# Side-chain swaps in a minibinder against an L,D-transpeptidase domain

The target was the L,D-transpeptidase catalytic domain protein of *Prevotella lacticifex*.

Target sequence: MKSVQQFAQKFGYNDDYYIICDFGCRSGLKRFYVYDLNDKERIMASYCMHGSGSGSTETRPQFSNKLGSNASSLGLYALTGIGSRSLRFSIRLQGLDRTNSNAHARGILIHSAGVVSRFNGENKYLPIDGRLSQGCFAIDYITLLRLMAMYKLHGRHKRILLWACYKS

Starting minibinder: MDKIIKILNNLSEETIDILQDFLEKLDSGKLSKEELEEFISAIQSVDMSEEDKKKLIEFMRELVKEQ

All structures and changes in binding described here were predicted, not measured.

## Mutant 1

The first swap was E to K at position 24, in the binder's second helix. E24 had formed a salt bridge with target R118 and rested against target Y141.

Incorporating this swap was predicted to reduce affinity, so the starting design remained the parent. No reliable complex emerged. The likely reason was that, in this parent, lysine replaced an attraction to target R118 with a repulsion.

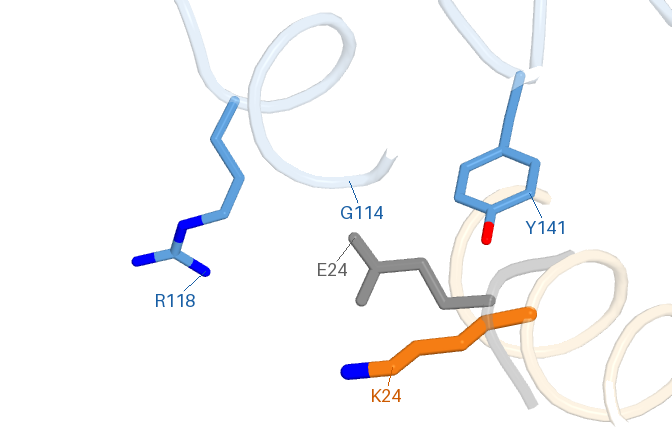
E to K at position 24, with the old side chain in gray, the new one in orange, and target G114, R118 and Y141 in blue. In every panel, a dashed line is a polar contact in that particular model; the text follows the consensus of the predictions, so the two can differ.

## Mutant 2

This mutant combined N to G at position 9, I to L at 16, F to A at 59 and E to R at 66. N9 had grazed target I43 and R146, I16 had touched target I142, and F59 had covered target L145 and A149. E66 had made a backbone hydrogen bond with target R88 and a salt bridge with target K152.

Under these swaps, the computed affinity moved downward, and the parent was kept. The binder could not be placed with confidence. Losing the aromatic ring or reversing the charge beside target K152 may have contributed.

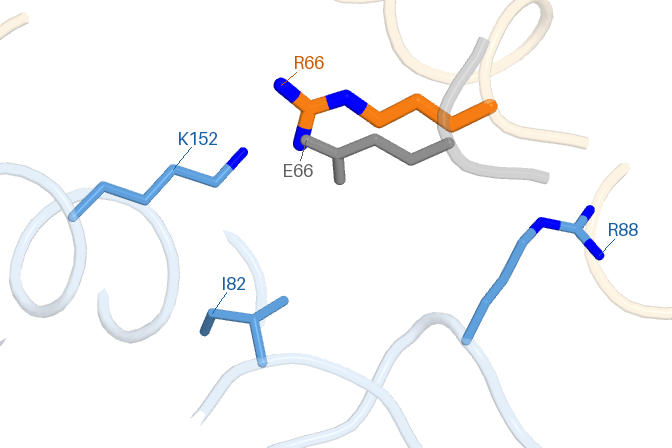
E to R at position 66, with target I82, R88 and K152.

## Mutant 3

The swaps were D to E at position 2, I to F at 4, F to W at 59 and Q to E at 67. D2 had hydrogen-bonded to target H154, and I4 had brushed target A149 and L153. F59 had lain on target L145 and A149, while Q67 had shared a backbone hydrogen bond with target R88.

Upon these swaps, the complex was predicted to form far less readily, and none was retained. No dependable structure resulted. Two bulkier aromatic residues might have crowded the target helix around A149.

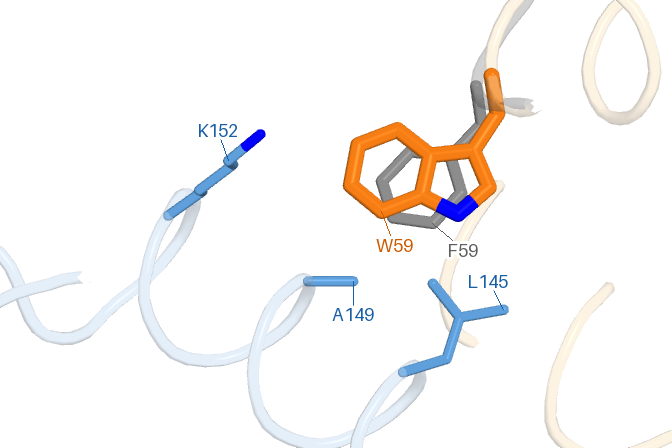
F to W at position 59, with target L145, A149 and K152.

## Mutant 4

The binder's fourth helix received F to I at position 59, L to F at 63 and E to S at 66. F59 had contacted target L145 and A149, L63 had just reached target L145, and E66 had engaged target R88 and K152.

The predicted verdict on this mutant was detrimental, so the parent stood. F63 settled against target F89, L145 and M148, but I59 only skimmed target L145 and S66 held no lasting contact. Binder D21 also lost its salt bridge to target R118. These losses probably outweighed the new packing.

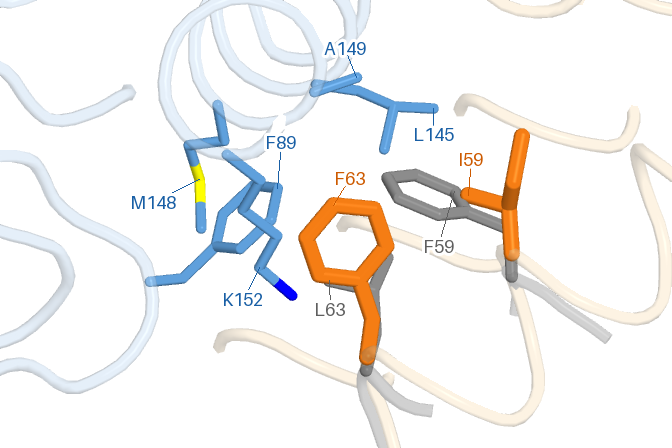
L to F at position 63 and F to I at 59, with target F89, L145, M148, A149 and K152.

## Mutant 5

Next came L to F at position 8, E to W at 24 and E to W at 66. L8, in the first helix, had pressed on target L145 and R146, with a backbone hydrogen bond to the latter. The glutamates had paired with target R118 and K152, respectively.

The modelled effect on binding was strongly detrimental, and the mutant was dropped. It had no convincing bound arrangement, plausibly because large rings had replaced two salt-bridging side chains.

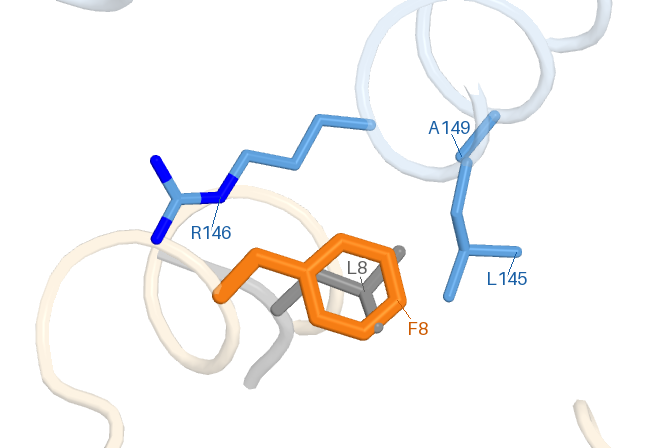
L to F at position 8, with target L145, R146 and A149.

## Mutant 6

A single swap, N to L at position 9, altered a first-helix residue that had made only glancing contact with target I43 and R146.

As a variant of the parent, this mutant was predicted to be a far stronger binder, and it became the new parent. L9 nestled against target I43, M44 and R146, although binder Q20 lost contact with target I142. Leucine probably suited these two hydrophobic residues and the arginine's hydrocarbon stem better than a polar amide had.

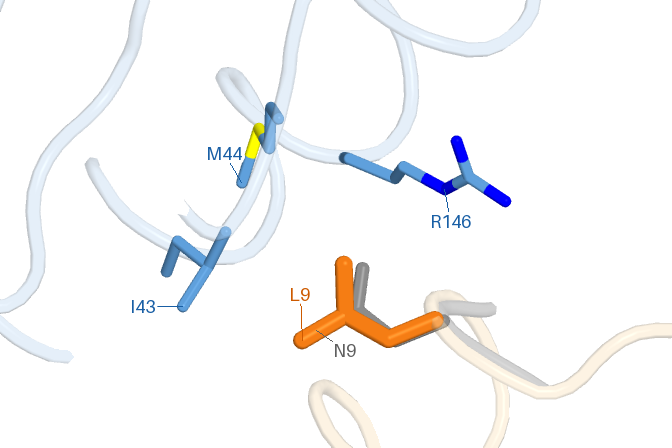
N to L at position 9, with target I43, M44 and R146.

## Mutant 7

The swap was L to R at position 19, in the second helix. L19 had lightly touched target I142 and L145.

Incorporating arginine was expected to reduce affinity sharply, so L19 stayed. No trustworthy complex was found. A charge beside these nonpolar residues may have been costly to bury, or may have disturbed the binder's own core.

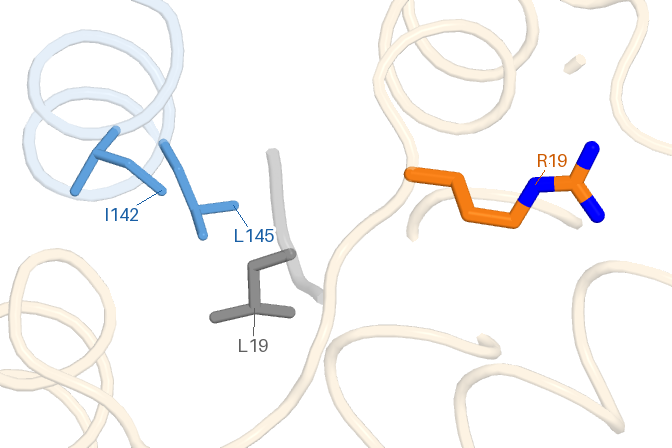
L to R at position 19, overlaid on the parent's pose, with target I142 and L145.

## Mutant 8

This mutant carried I to M at position 4, L to F at 8, I to V at 16 and E to Y at 62. I4 had skimmed target L153, L8 had met target L145 and R146, I16 had touched target I142, and E62 had formed a salt bridge with target K152.

Under these swaps, predicted affinity fell, leaving the parent in place. M4 reached target L153, V16 kept target I142, and Y62 traded the salt bridge for packing on target I82. F8 kept the backbone bond but shifted onto target A149, and other contacts near the binder's N terminus rearranged. The lost charge pair or the altered fit of the first helix could have been responsible.

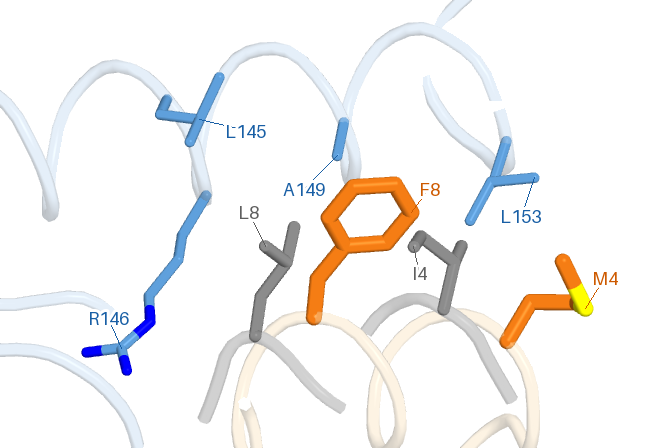
L to F at position 8 and I to M at 4, with target L145, R146, A149 and L153.

## Mutant 9

The swaps were D to N at position 2, L to I at 8 and D to A at 27. D2 had contacted target L153 and H154, L8 had leaned on target L145 and R146, and D27 had hydrogen-bonded to target Y141.

Upon these changes, the complex was expected to form much less readily, and they were discarded. The binder's placement was uncertain. Alanine could not supply the side-chain hydrogen bond, and isoleucine's branching may have fitted poorly at position 8.

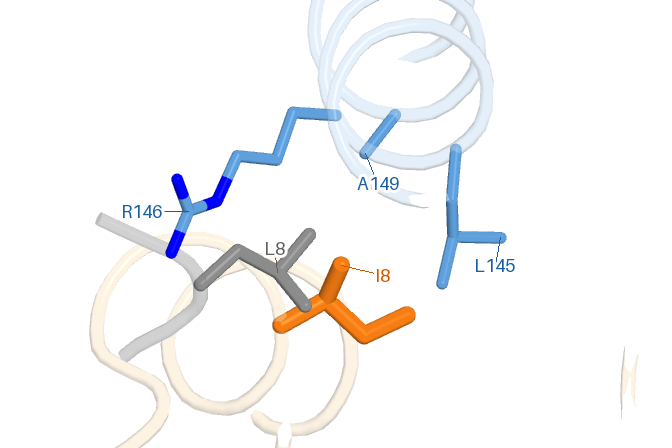
L to I at position 8, with target L145, R146 and A149.

## Mutant 10

D to E at position 27 lengthened a second-helix side chain by one carbon. D27 had both touched and hydrogen-bonded to target Y141.

The computed verdict was detrimental, and the parent was unchanged. E27 kept both interactions, adding contact with target F89 and a hydrogen bond to target S112. These contacts did not explain the decline.

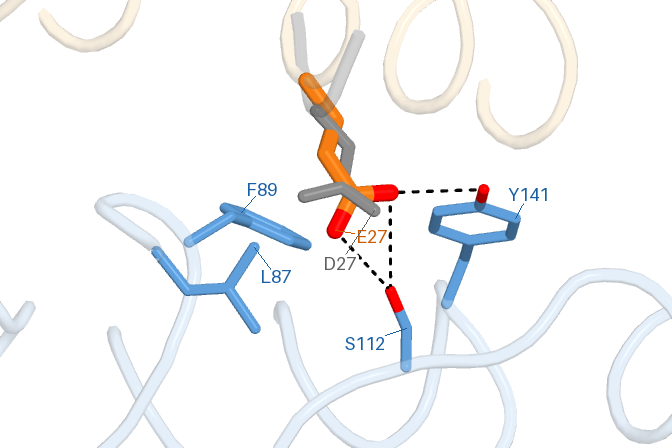
D to E at position 27, with target L87, F89, S112 and Y141.

## Mutant 11

Here I to K at position 5 accompanied L to W at 19 and V to Y at 64. I5 had sat against target M150 and L153, L19 had grazed target I142 and L145, and V64 had lacked any stable target contact.

The predicted effect on binding was severely detrimental, so the parent was retained. No well-defined complex emerged. Lysine on a hydrophobic patch was one plausible cause, and crowding by the new rings another.

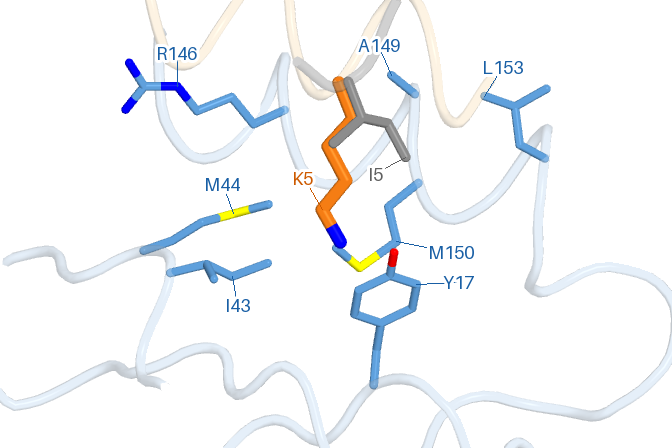
I to K at position 5, overlaid on the parent's pose, with target residues including M150 and L153.

## Mutant 12

This mutant joined I to L at position 4, D to Q at 27 and F to Y at 59. I4 had brushed target L153, D27 had hydrogen-bonded to target Y141, and F59 had covered target L145 and A149.

As a variant of the parent, it was modelled as a stronger binder, and all three swaps were carried forward. L4 met target A149. Q27 lay against target L87 and Y141 and hydrogen-bonded to target S112, including its backbone. Y59 preserved the ring's packing while hydrogen-bonding to the target backbone at L145 and A149, and binder Q20 regained target I142. Neutral hydrogen-bonding groups may have suited these largely nonpolar surroundings, though no swap was tested alone.

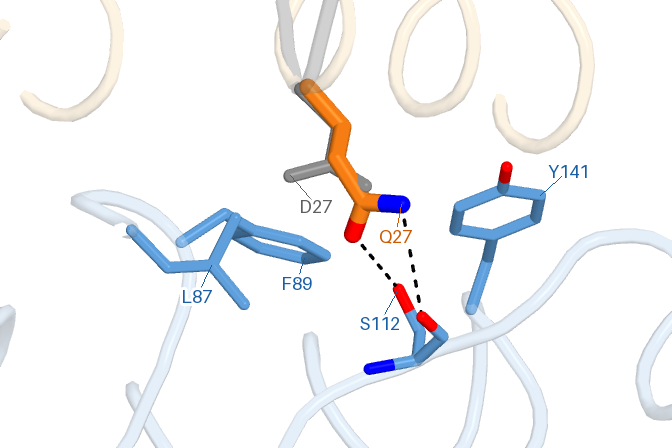
D to Q at position 27, with target L87, F89, S112 and Y141.

## Mutant 13

The swaps were L to Y at position 4, I to W at 5 and L to I at 23. L4 had touched target A149, I5 target M150 and L153, and L23 target F89, Y141 and L145.

Upon these swaps, the complex was predicted to form less readily, so they were set aside. Y4 scarcely reached target L153, and I23 kept the same partners. W5 spread across target Y17, I43, M44 and the nearby helix, hydrogen-bonding to target H154. Binder E24 regained its bridge to target R118, but binder D2 lost target H154 and binder L9 lost target I43. Tryptophan may have won its contacts at its neighbors' expense.

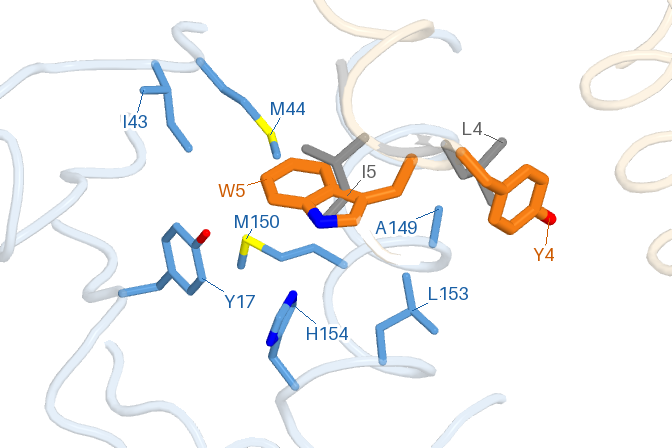
I to W at position 5 and L to Y at 4, with target residues including Y17, I43, L153 and H154.

## Mutant 14

I to L at position 5 moved the branch point of a side chain that had rested on target M150 and L153.

The predicted verdict was that the swap was roughly inconsequential, and the parent stayed. L5 held only target M150, while binder D2 and L4 no longer packed against target H154 and A149, respectively. This edge of the interface apparently tolerated some loosening.

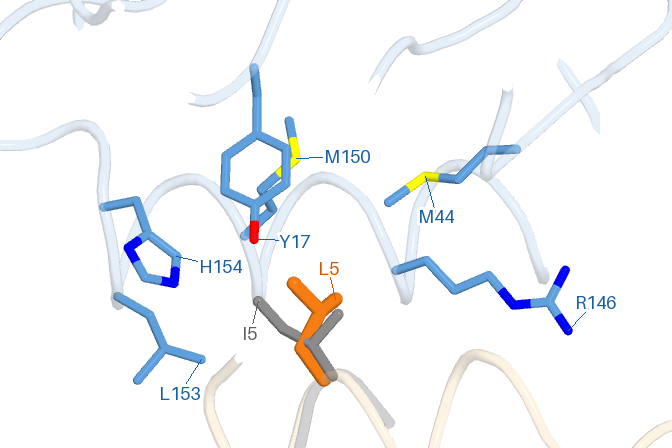
I to L at position 5, with target residues including M150, L153 and H154.

## Mutant 15

This mutant combined L to H at position 9, L to A at 23, Q to H at 27 and Y to F at 59. L9 had covered target I43, M44 and R146, and L23 target F89, Y141 and L145. Q27 had hydrogen-bonded to target S112, and Y59 to the target backbone.

The computed effect on binding was highly detrimental, and the parent was kept. H9 exchanged packing on target I43 for a hydrogen bond to its backbone, while A23 retained the leucine's partners. H27 and F59 still touched the target but made no hydrogen bonds, and binder D2 let go of target H154. The missing bonds and a more polar position 9 were likely contributors.

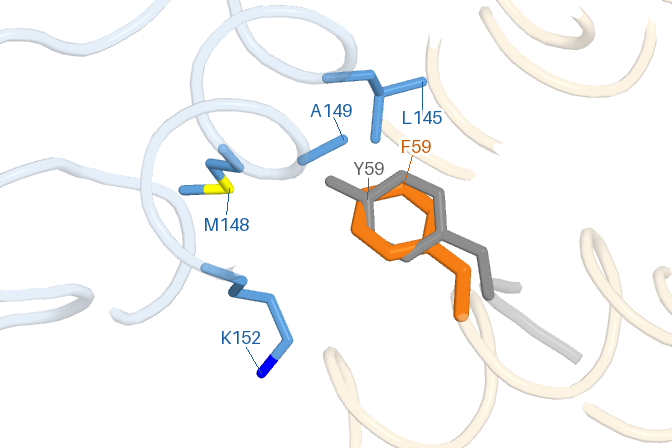
Y to F at position 59, with target L145, M148, A149 and K152.

## Mutant 16

L to H at position 8 replaced a residue that had lain against target L145 and R146, with a backbone hydrogen bond to the arginine.

Incorporating histidine was predicted to reduce affinity greatly, so L8 remained. No credible binding mode was found. A flat, polar ring probably matched this site poorly in both shape and chemistry.

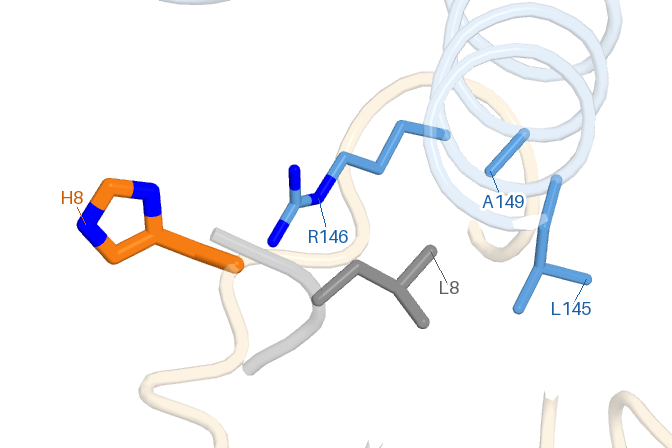
L to H at position 8, overlaid on the parent's pose, with target L145, R146 and A149.

## Mutant 17

The swaps were D to S at position 2, I to L at 5, L to A at 23 and E to K at 24. D2 had contacted target L153 and H154, I5 target M150 and L153, and L23 target F89, Y141 and L145. In this parent, E24 had touched only target Y141.

Under these swaps, the predicted affinity moved upward, and all four were adopted. S2 touched target L153 and made a backbone hydrogen bond with target H154, L5 held target M150, and A23 and K24 kept their predecessors' partners. Binder L26 and Q27 gained target F89, while Q27 left target L87 and binder L8 and Y59 stopped packing on target L145.

The small alanine may have let the second helix approach target F89, as mutant 15 also showed the L26 contact, but its contribution was not isolated. Lysine was perhaps tolerated because, unlike in mutant 1, there was no salt bridge to break.

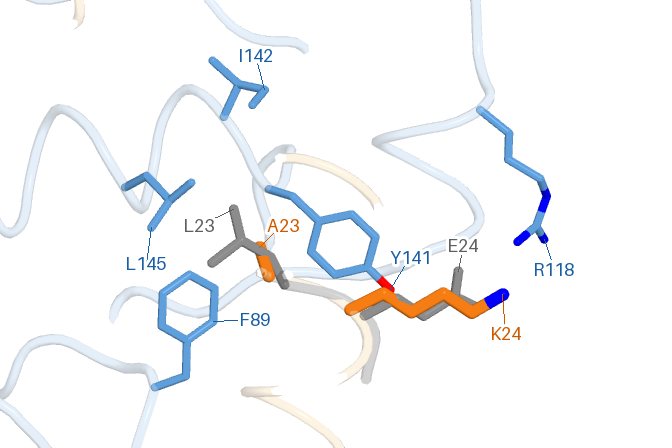
L to A at position 23 and E to K at 24, with target F89, R118, Y141, I142 and L145.

## What this target wants from a binder

Mutant 17 was the best design overall, predicted to bind far better than the start, with a confidently modelled interface.

Final sequence: MSKLLKILLNLSEETIDILQDFAKKLQSGKLSKEELEEFISAIQSVDMSEEDKKKLIEYMRELVKEQ

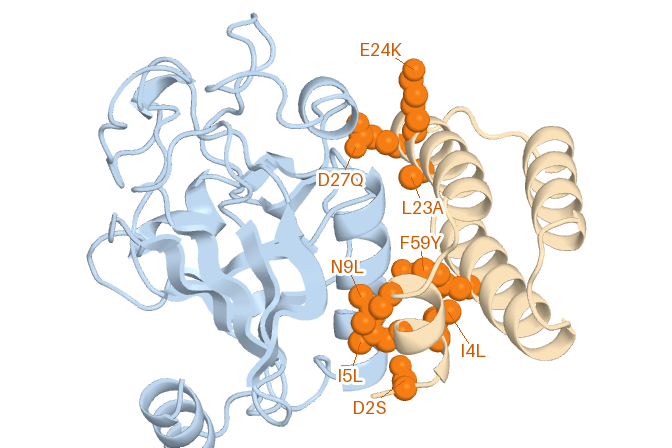
The final complex, with the target in pale blue, the binder in pale orange and side chains that differ from the start as orange spheres.

The predictions favored aliphatic side chains along the binder's first helix. Leucine at position 9, against target I43, M44 and R146, gave the only gain traced to a single swap. Leucine was also preferred at 8, while position 5 accepted isoleucine or leucine against target M150.

In the second helix, they favored keeping I16 and L19 near target I142, with A23, L26 and Q27 around target F89 and a hydrogen bond from Q27 to target S112. In the fourth, they favored Y59 bonding to the target backbone at L145 and A149, and glutamates at 62 and 66 facing target K152. Apart from L19, support for these choices came from combined swaps or contacts alone.

The predictions argued against histidine at 8, arginine at 19, glutamate at 27 and breaking an existing salt bridge. Every mutant containing a new tryptophan also fared worse, though always alongside other swaps. Extra contacts alone did not ensure better predicted binding.